Engineer: The target is the CG12780 protein from Sophophora: MSGYQVPLARVTSSERRGFEVSIDDEPGISLFGFHGRLNEPIVDLGNQTWAADIIGKDKDGRWTYTNRDVELKDGDVLYYWTTVRYNGRDYHRMNQSAGF

The starting nanobody, numbered sequentially along its chain, is: QVQLQESGGGLVQPGGSLRLSCAASGGTFRTFGMSWVRQAPGEGREWVSSIRLTFGLKFYADSVKGRFTIARDNVKNTLYLLMDSLKSDDTAVYYCAKHTFGSGGRIKSHWGQGTQVTVSS

Predicted structure:
Amino acid sequence: MSGYQVPLARVTSSERRGFEVSIDDEPGISLFGFHGRLNEPIVDLGNQTWAADIIGKDKDGRWTYTNRDVELKDGDVLYYWTTVRYNGRDYHRMNQSAGF
Amino acid sequence: QVQLQESGGGLVQPGGSLRLSCAASGGTFRTFGMSWVRQAPGEGREWVSSIRLTFGLKFYADSVKGRFTIARDNVKNTLYLLMDSLKSDDTAVYYCAKHTFGSGGRIKSHWGQGTQVTVSS
């Protein structure tokens, strides 16, 4: 049952006004899920700050979560989980982080 | 206004099975997902499993993966936790939680009162 691994996400921010988390498309992807929290790890789903299930690609053909509701500071760390529905099965990559 | 009622707990021998139910009523707007969380005597809460409602994504803690199954009946608005191969370490009060989008897109959680599961030989 070796299988699909959720790819590493690109985490970006423009001038620290919000952030985006995205992955490349590939055939078979039908959903990109995101759970995120600043500056504290996600240890259960009761403590994340943001979540979304993305079912369409953006204009660049990527699966993207966009957050415009936060102003980032030096040293902020995004803790996040990503999920991909690939060929009808769900795969998770948990316990990820990215610094700003 | 959200009301959650758990049931299905009890005393069971190691290796046994139980099915927990959580009936949800009251407000249901902007529900993101539901979870099972457990608390053993003298310990903190431990997340067990979650489900996202719209697209049915399911998540399991490593400690229960392969033994527990989360499921939802949309018609009855009821969450289930099917527990197989139970071990003494699974002894706890099991709480159902409902996660909704609140102000500013932040997640709010609503909790039930819990149901006791005891695994003892």

Analyst: All the structures and binding effects here come from computation rather than experiment.

Engineer: The first mutant is F59T. The binder's Phe59, in CDR2, rests against the target's His35, Leu45, Trp81 and His92. What happens?

Analyst: Predicted affinity is higher, and this becomes the baseline. Thr59 makes no lasting contact, but the binder shifts. Its Phe32 reaches target Leu45, its Phe55 reaches Thr83, and its Thr54 forms a backbone hydrogen bond to Arg85, while some other packing is lost. The benefit probably comes from that repositioning.

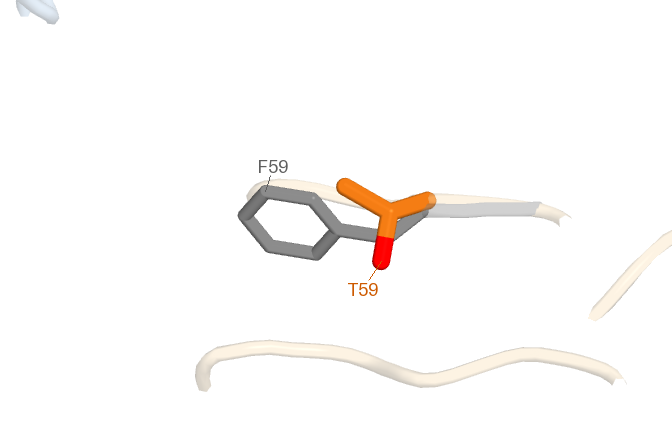
F59T, with the old binder overlaid on the new pose, the old side chain gray and the new one orange; target residues, blue in close-ups, are too distant to appear. These views use one predicted model apiece and draw its polar contacts as dashes; the description keeps to bonds found in a majority of the models.

Engineer: What about S50F with T59F? In CDR2, Ser50 lies against target Leu45, while Thr59 has no regular partner.

Analyst: The modelled interface deteriorates. Phe50 keeps target Leu45 and Phe59 meets Trp81 and Met94, but the binder moves again, separating its Phe32 from Leu45 and its Ile107 from Gln48. Those losses may outweigh the added packing.

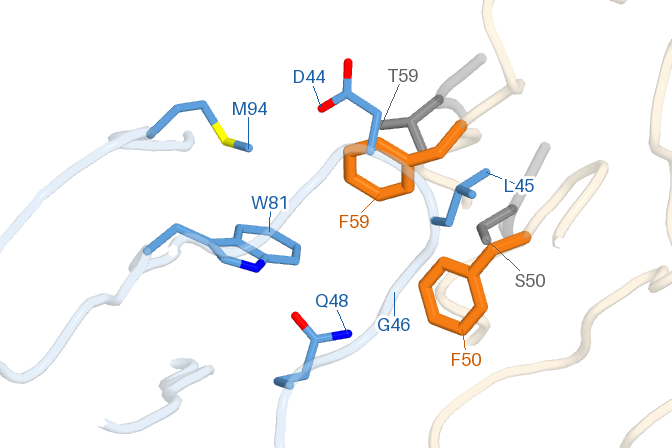
S50F and T59F beside target Leu45, Gly46, Trp81 and Met94.

Engineer: Next are T54G and G104N. Thr54 makes the backbone bond to target Arg85, and Gly104 in CDR3 grazes Trp50, Tyr65 and Asp69.

Analyst: Predicted affinity is far lower, and no reliable binding position emerges. Glycine might loosen CDR2, or asparagine might strain CDR3, but the effects cannot be separated.

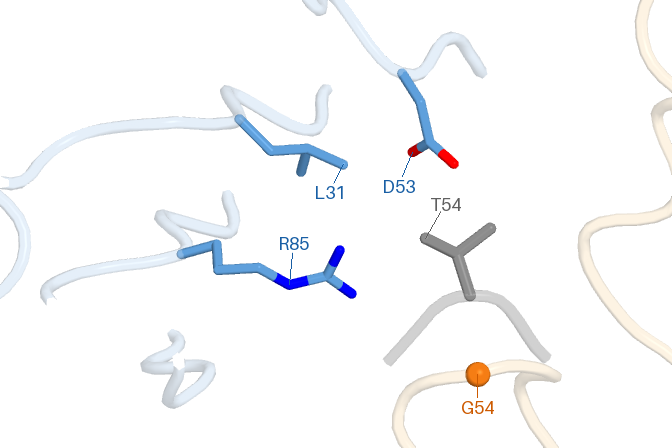
T54G near target Leu31, Asp53 and Arg85.

Engineer: And R52L alone? Arg52 in CDR2 lies against target His35, hydrogen-bonds to it, and forms a salt bridge with Asp53.

Analyst: The modelled interface deteriorates sharply, leaving the binder's placement uncertain. Leucine offers neither a positive charge nor a side-chain hydrogen bond, so these polar links probably help anchor the loop.

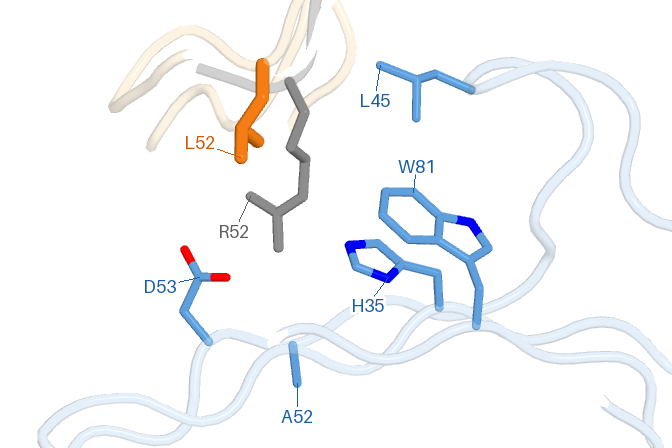
R52L overlaid on the baseline pose, with target His35, Asp53 and Trp81.

Engineer: How do R30Y, S50F and S103Y fare? Ser50 touches target Leu45, whereas Arg30 in CDR1 and Ser103 in CDR3 hold nothing consistently.

Analyst: Predicted affinity is much lower, with no dependable pose. Several added aromatic rings may be too much bulk for these loops, though there are no contacts to confirm it.

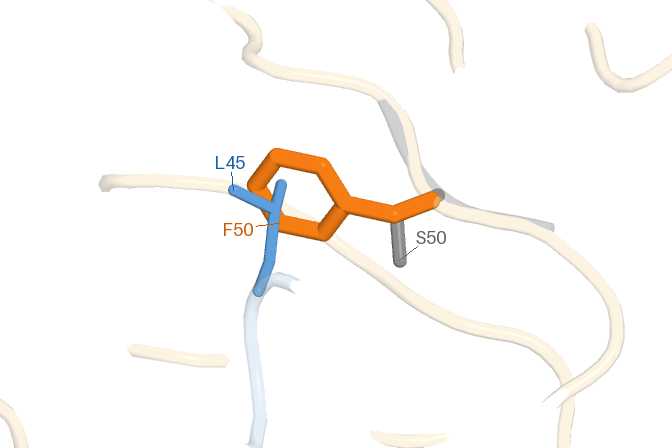
S50F overlaid on the baseline pose, next to target Leu45.

Engineer: Consider S50M, F55N and F101L. Ser50 meets target Leu45, Phe55 in CDR2 covers Leu31, Thr83, Asp90 and His92, and Phe101 in CDR3 sits on Ala51 and Ala52.

Analyst: The modelled interface deteriorates badly, and the binder cannot be placed with confidence. Removing both rings plausibly costs packing against the target's strands, although methionine could also contribute.

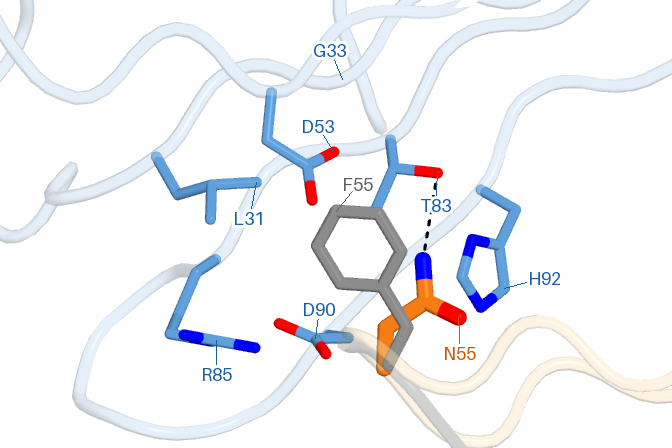
F55N among target Leu31, Thr83, Asp90 and His92.

Engineer: What if R52L comes with I107V? Arg52 holds target His35 and Asp53. Ile107 in CDR3 lies along Gln48, Thr49, Trp50 and Ala51, with a backbone-to-backbone hydrogen bond to Thr49.

Analyst: Predicted affinity is again far lower, without a trustworthy pose. R52L does that by itself, so this says little about valine.

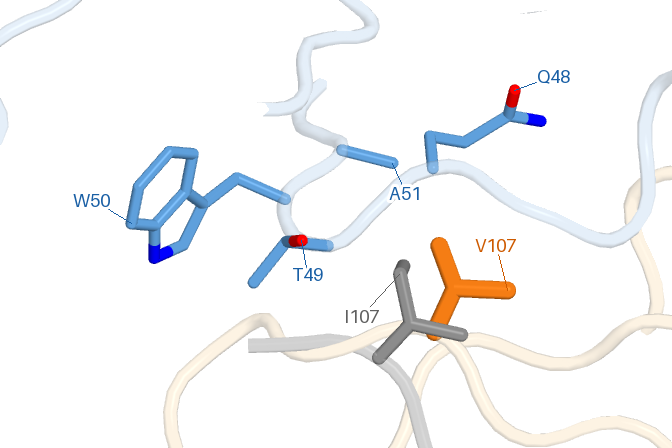
I107V beside target Gln48, Thr49, Trp50 and Ala51.

Engineer: Now I51L, F55S and L57V, all in CDR2. Ile51 brushes target Leu45, Phe55 covers the patch around Leu31 and Thr83, and Leu57 contacts Trp81 and His92.

Analyst: The modelled interface deteriorates severely. No convincing arrangement appears, perhaps because serine and valine are too small to cover that face of the target.

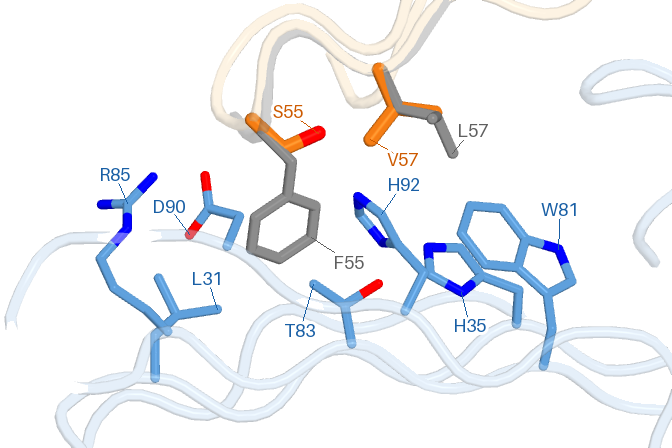
F55S and L57V overlaid on the baseline pose, with target Leu31, Trp81, Thr83 and His92.

Engineer: What about F32M, F55Y and G102S? Phe32 in CDR1 touches target Leu45 and Ala51, Phe55 occupies the same patch as before, and Gly102 in CDR3 has no stable contact.

Analyst: Predicted affinity is higher, and all three edits enter the baseline. Tyr55 keeps that patch, adds target His35, Asp53 and Trp81, and hydrogen-bonds to Asp53. Met32 retains Leu45, while Ser102 stays unengaged. A ring with a polar tip is a plausible explanation, but no edit is isolated here.

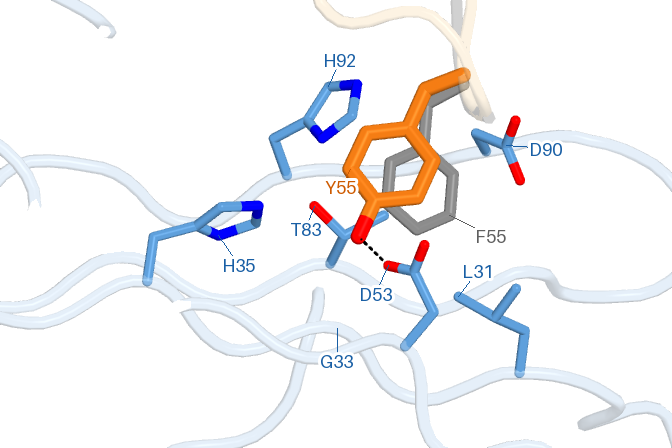
F55Y with target Leu31, His35, Asp53 and Thr83.

Engineer: Take S35T, G105E and R106G. Ser35 in CDR1 skims target Leu45. In CDR3, Gly105 skims Thr49 through Ala51, and Arg106 forms a salt bridge with Asp69.

Analyst: The modelled interface deteriorates greatly. The new residues make only glancing contacts, the salt bridge disappears, and the binder's Met32 and His99 leave target Leu45. Removing a positive charge while bringing glutamate near Asp69 is probably unfavorable.

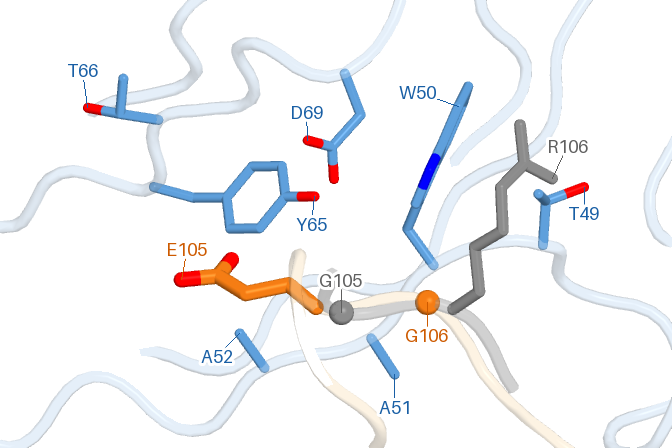
G105E and R106G near target Thr49, Trp50, Tyr65 and Asp69.

Engineer: What does S50F do by itself, with Ser50 still against target Leu45?

Analyst: Predicted affinity is essentially unchanged, so the baseline keeps serine. Phe50 contacts target Leu45 and Gly46, but the binder's Met32 and His99 lose Leu45 as other contacts rearrange. Gains and losses seem to cancel.

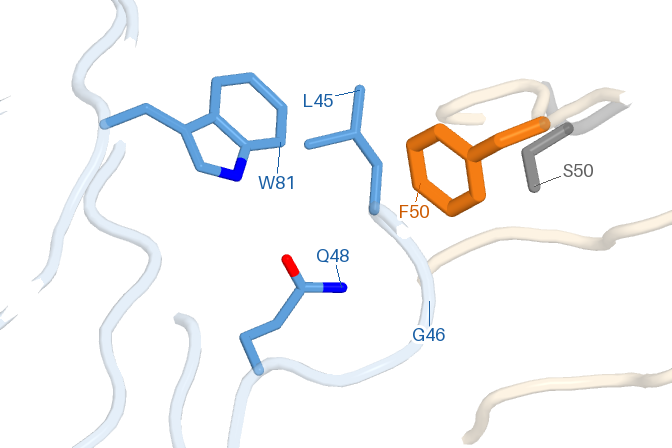
S50F among target Leu45, Gly46, Gln48 and Trp81.

Engineer: And G33R with Y55N? Gly33 in CDR1 just reaches target Leu45. Tyr55 spans the strands around Leu31 and Thr83 and bonds to Asp53.

Analyst: Predicted affinity is far lower, and the pose is unresolved. Asparagine can hydrogen-bond but probably cannot replace the ring's surface, and arginine may crowd the space near target Leu45.

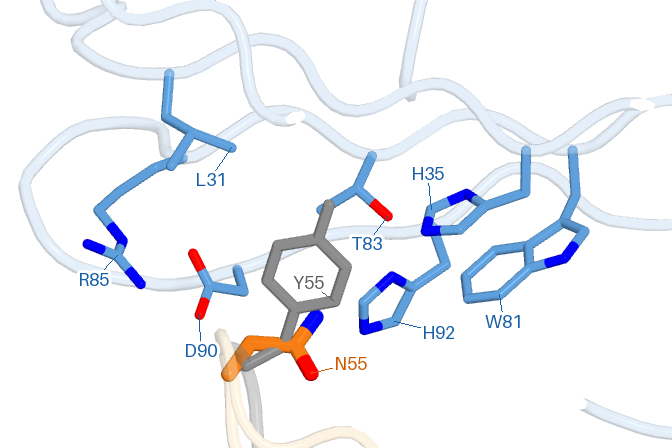
Y55N overlaid on the baseline pose, with target Leu31, His35, Thr83 and His92.

Engineer: How about R30K and Y55R? In this baseline, Arg30 forms a salt bridge with target Asp53, which also accepts Tyr55's hydrogen bond.

Analyst: The modelled interface deteriorates steeply, with no credible placement. Both new residues could pair with aspartate, so positive charge seems insufficient. Loss of the ring is again a suspect, though it comes with another edit.

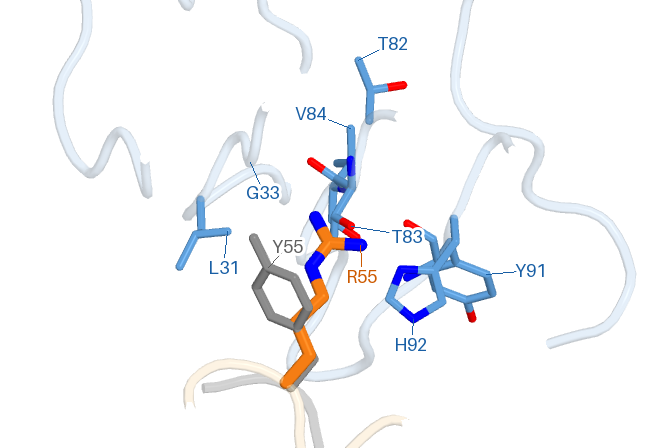
Y55R overlaid on the baseline pose, near target Leu31, Gly33, Thr83 and His92.

Engineer: Next, L53I and T59F. Neither of these CDR2 residues, Leu53 or Thr59, keeps regular contact with the target.

Analyst: The modelled interface improves, and both edits are carried forward. Ile53 stays unengaged, while Phe59 lies against target Trp81 and Met94. The binder's Thr54 loses its bond to Arg85. Hydrophobic packing may explain the gain, but removing Phe59 helps in the starting design, so its value appears to depend on its neighbors.

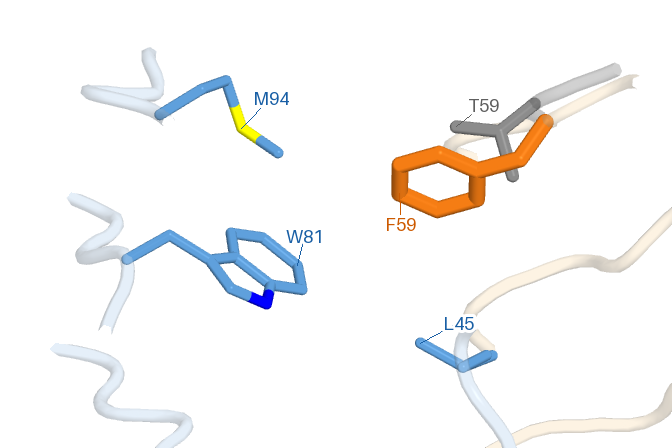
T59F beside target Leu45, Trp81 and Met94.

Engineer: What of M32F, Y55F, R106K and I107P together? Met32 touches target Leu45, Tyr55 bonds to Asp53, Arg106 pairs with Asp69, and Ile107 bonds to the backbone of Thr49.

Analyst: Predicted affinity is much lower. Phe32 meets target Ala51 and Phe55 sits around Leu31 and Thr83, but those polar links are all gone. Proline has no backbone NH to donate, and Lys106 merely brushes target Trp50. The combined losses are the likely cause.

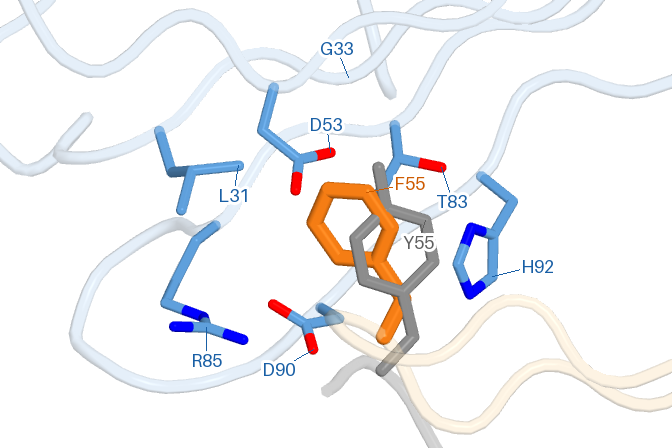
Y55F with target Leu31, Gly33, Asp53, Thr83 and His92.

Engineer: Suppose Y55F comes with just G104N. Tyr55 contacts target His35, Trp81, Thr83 and His92 besides Asp53, and Gly104 grazes Asp69.

Analyst: The modelled interface deteriorates. Phe55 moves toward target Leu31 and Gly33, and Asn104 still only grazes Asp69. Losing the hydroxyl's bond may be the cost, even though the binder's Thr54 now bonds to Asp53.

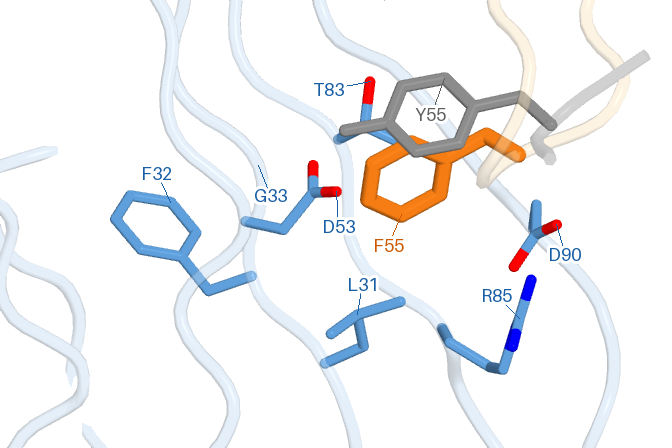
Y55F near target Leu31, Phe32, Gly33 and Asp53.

Engineer: And S50F, Y55F, G56S and G104N? Ser50 touches target Leu45, Gly56 in CDR2 has no consistent partner, and Tyr55 and Gly104 sit as just described.

Analyst: Predicted affinity is higher, making this the baseline. Phe50 fits against target Leu45, Gly46 and Trp81. Phe55 spreads over the target's Leu31, Phe32, Gly33, Thr83, Val84 and Asp90, while Ser56 lightly touches Asp90 and Asn104 stays marginal. Only S50F and G56S distinguish this from the previous mutant, so together they reverse the outcome, perhaps by seating CDR2 more snugly.

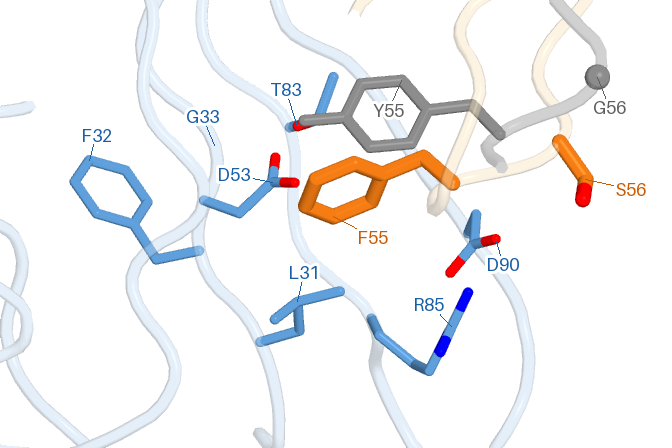
Y55F and G56S beside target Leu31, Phe32, Gly33, Thr83 and Asp90.

Engineer: What does F55W do on the strand patch that Phe55 now covers?

Analyst: Predicted affinity holds about level, and phenylalanine stays. Trp55 keeps the patch, adds target Arg85 and hydrogen-bonds to Asp53. However, the binder's Thr54 loses Asp53 and its Leu57 loses His92, so the larger ring seems only to trade contacts.

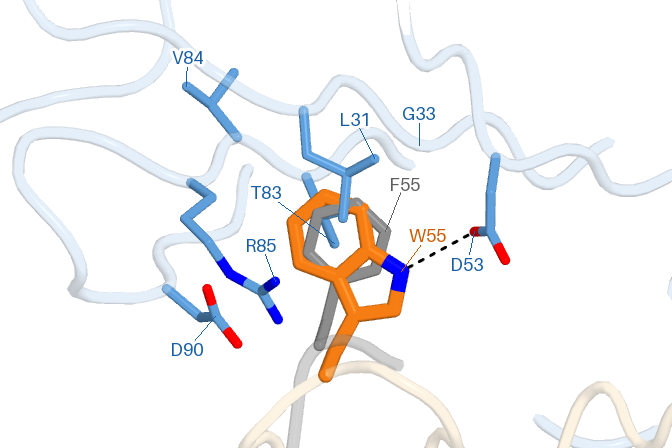
F55W among target Leu31, Asp53, Thr83 and Arg85.

Engineer: How do S35Q, R52Q and I107T fare? Ser35 brushes target Gly46, Arg52 holds His35 and Asp53, and Ile107 runs along Thr49 through Ala51.

Analyst: The modelled interface deteriorates. Gln35 hydrogen-bonds to target Asp44, Gln52 to His35, and Thr107 to the backbones of Gln48 and Thr49. Yet Arg52's salt bridge, Ile107's packing against Trp50 and binder His99's bond to Gly46 all vanish. The new hydrogen bonds apparently do not repay those losses.

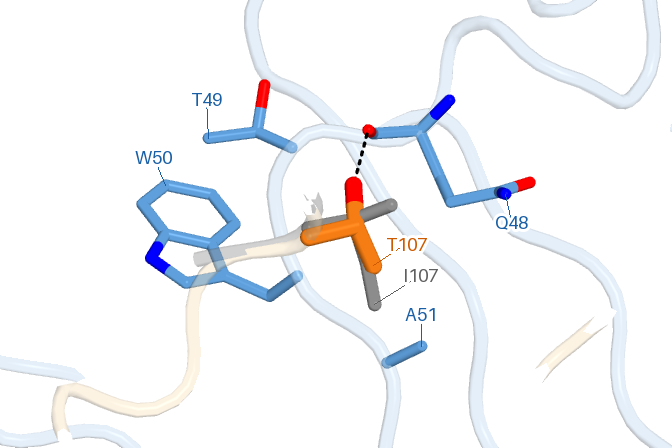
I107T alongside target Gln48, Thr49, Trp50 and Ala51.

Engineer: Which design is best overall?

Analyst: The one carrying F32M, S50F, L53I, G56S, G102S and G104N, with binder positions 55 and 59 back at phenylalanine. Its predicted affinity is far higher than the starting design's, and its interface is modelled with confidence: QVQLQESGGGLVQPGGSLRLSCAASGGTFRTMGMSWVRQAPGEGREWVSFIRITFSLKFYADSVKGRFTIARDNVKNTLYLLMDSLKSDDTAVYYCAKHTFSSNGRIKSHWGQGTQVTVSS

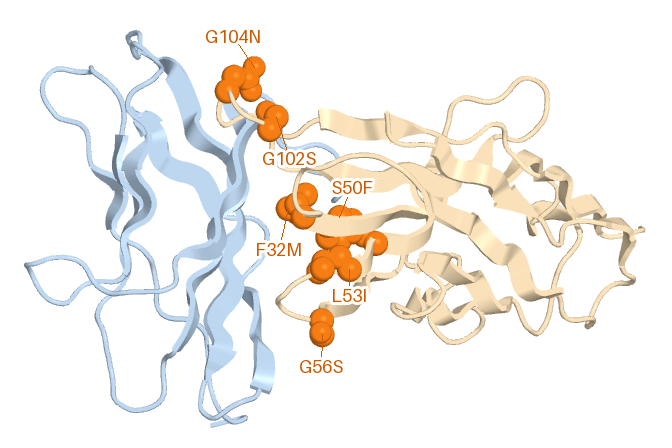
The whole final complex, with the target pale blue, the binder pale orange and side chains that differ from the start as orange spheres.

Engineer: So what does this target want from a binder?

Analyst: The predictions favor an aromatic CDR2 surface supported by polar anchors. Binder position 52 prefers arginine, which engages target His35 and Asp53, with the binder's Arg30 and Thr54 also reaching Asp53. Position 55 suits a ring over target Leu31 and Thr83. Phenylalanine, tyrosine or tryptophan can serve, depending on the surrounding residues, with the binder's Leu57 packing alongside. Phe50 and Phe59 cover target Leu45 and Trp81, though they accompany gains only in certain combinations.

In CDR3, the predictions favor His99 bonding to target Gly46, Phe101 against Ala51, and a hydrophobic Ile107 whose backbone can pair with Thr49. They also lean toward keeping Arg106, which reaches target Asp69 in some designs and Thr49 in the best one.

The clearest thing to avoid is losing Arg52. Combined edits also argue against non-aromatic residues at binder position 55, proline at 107 and negative charge near target Asp69. Added bulk or hydrogen bonds offer little predicted benefit when they only displace existing contacts.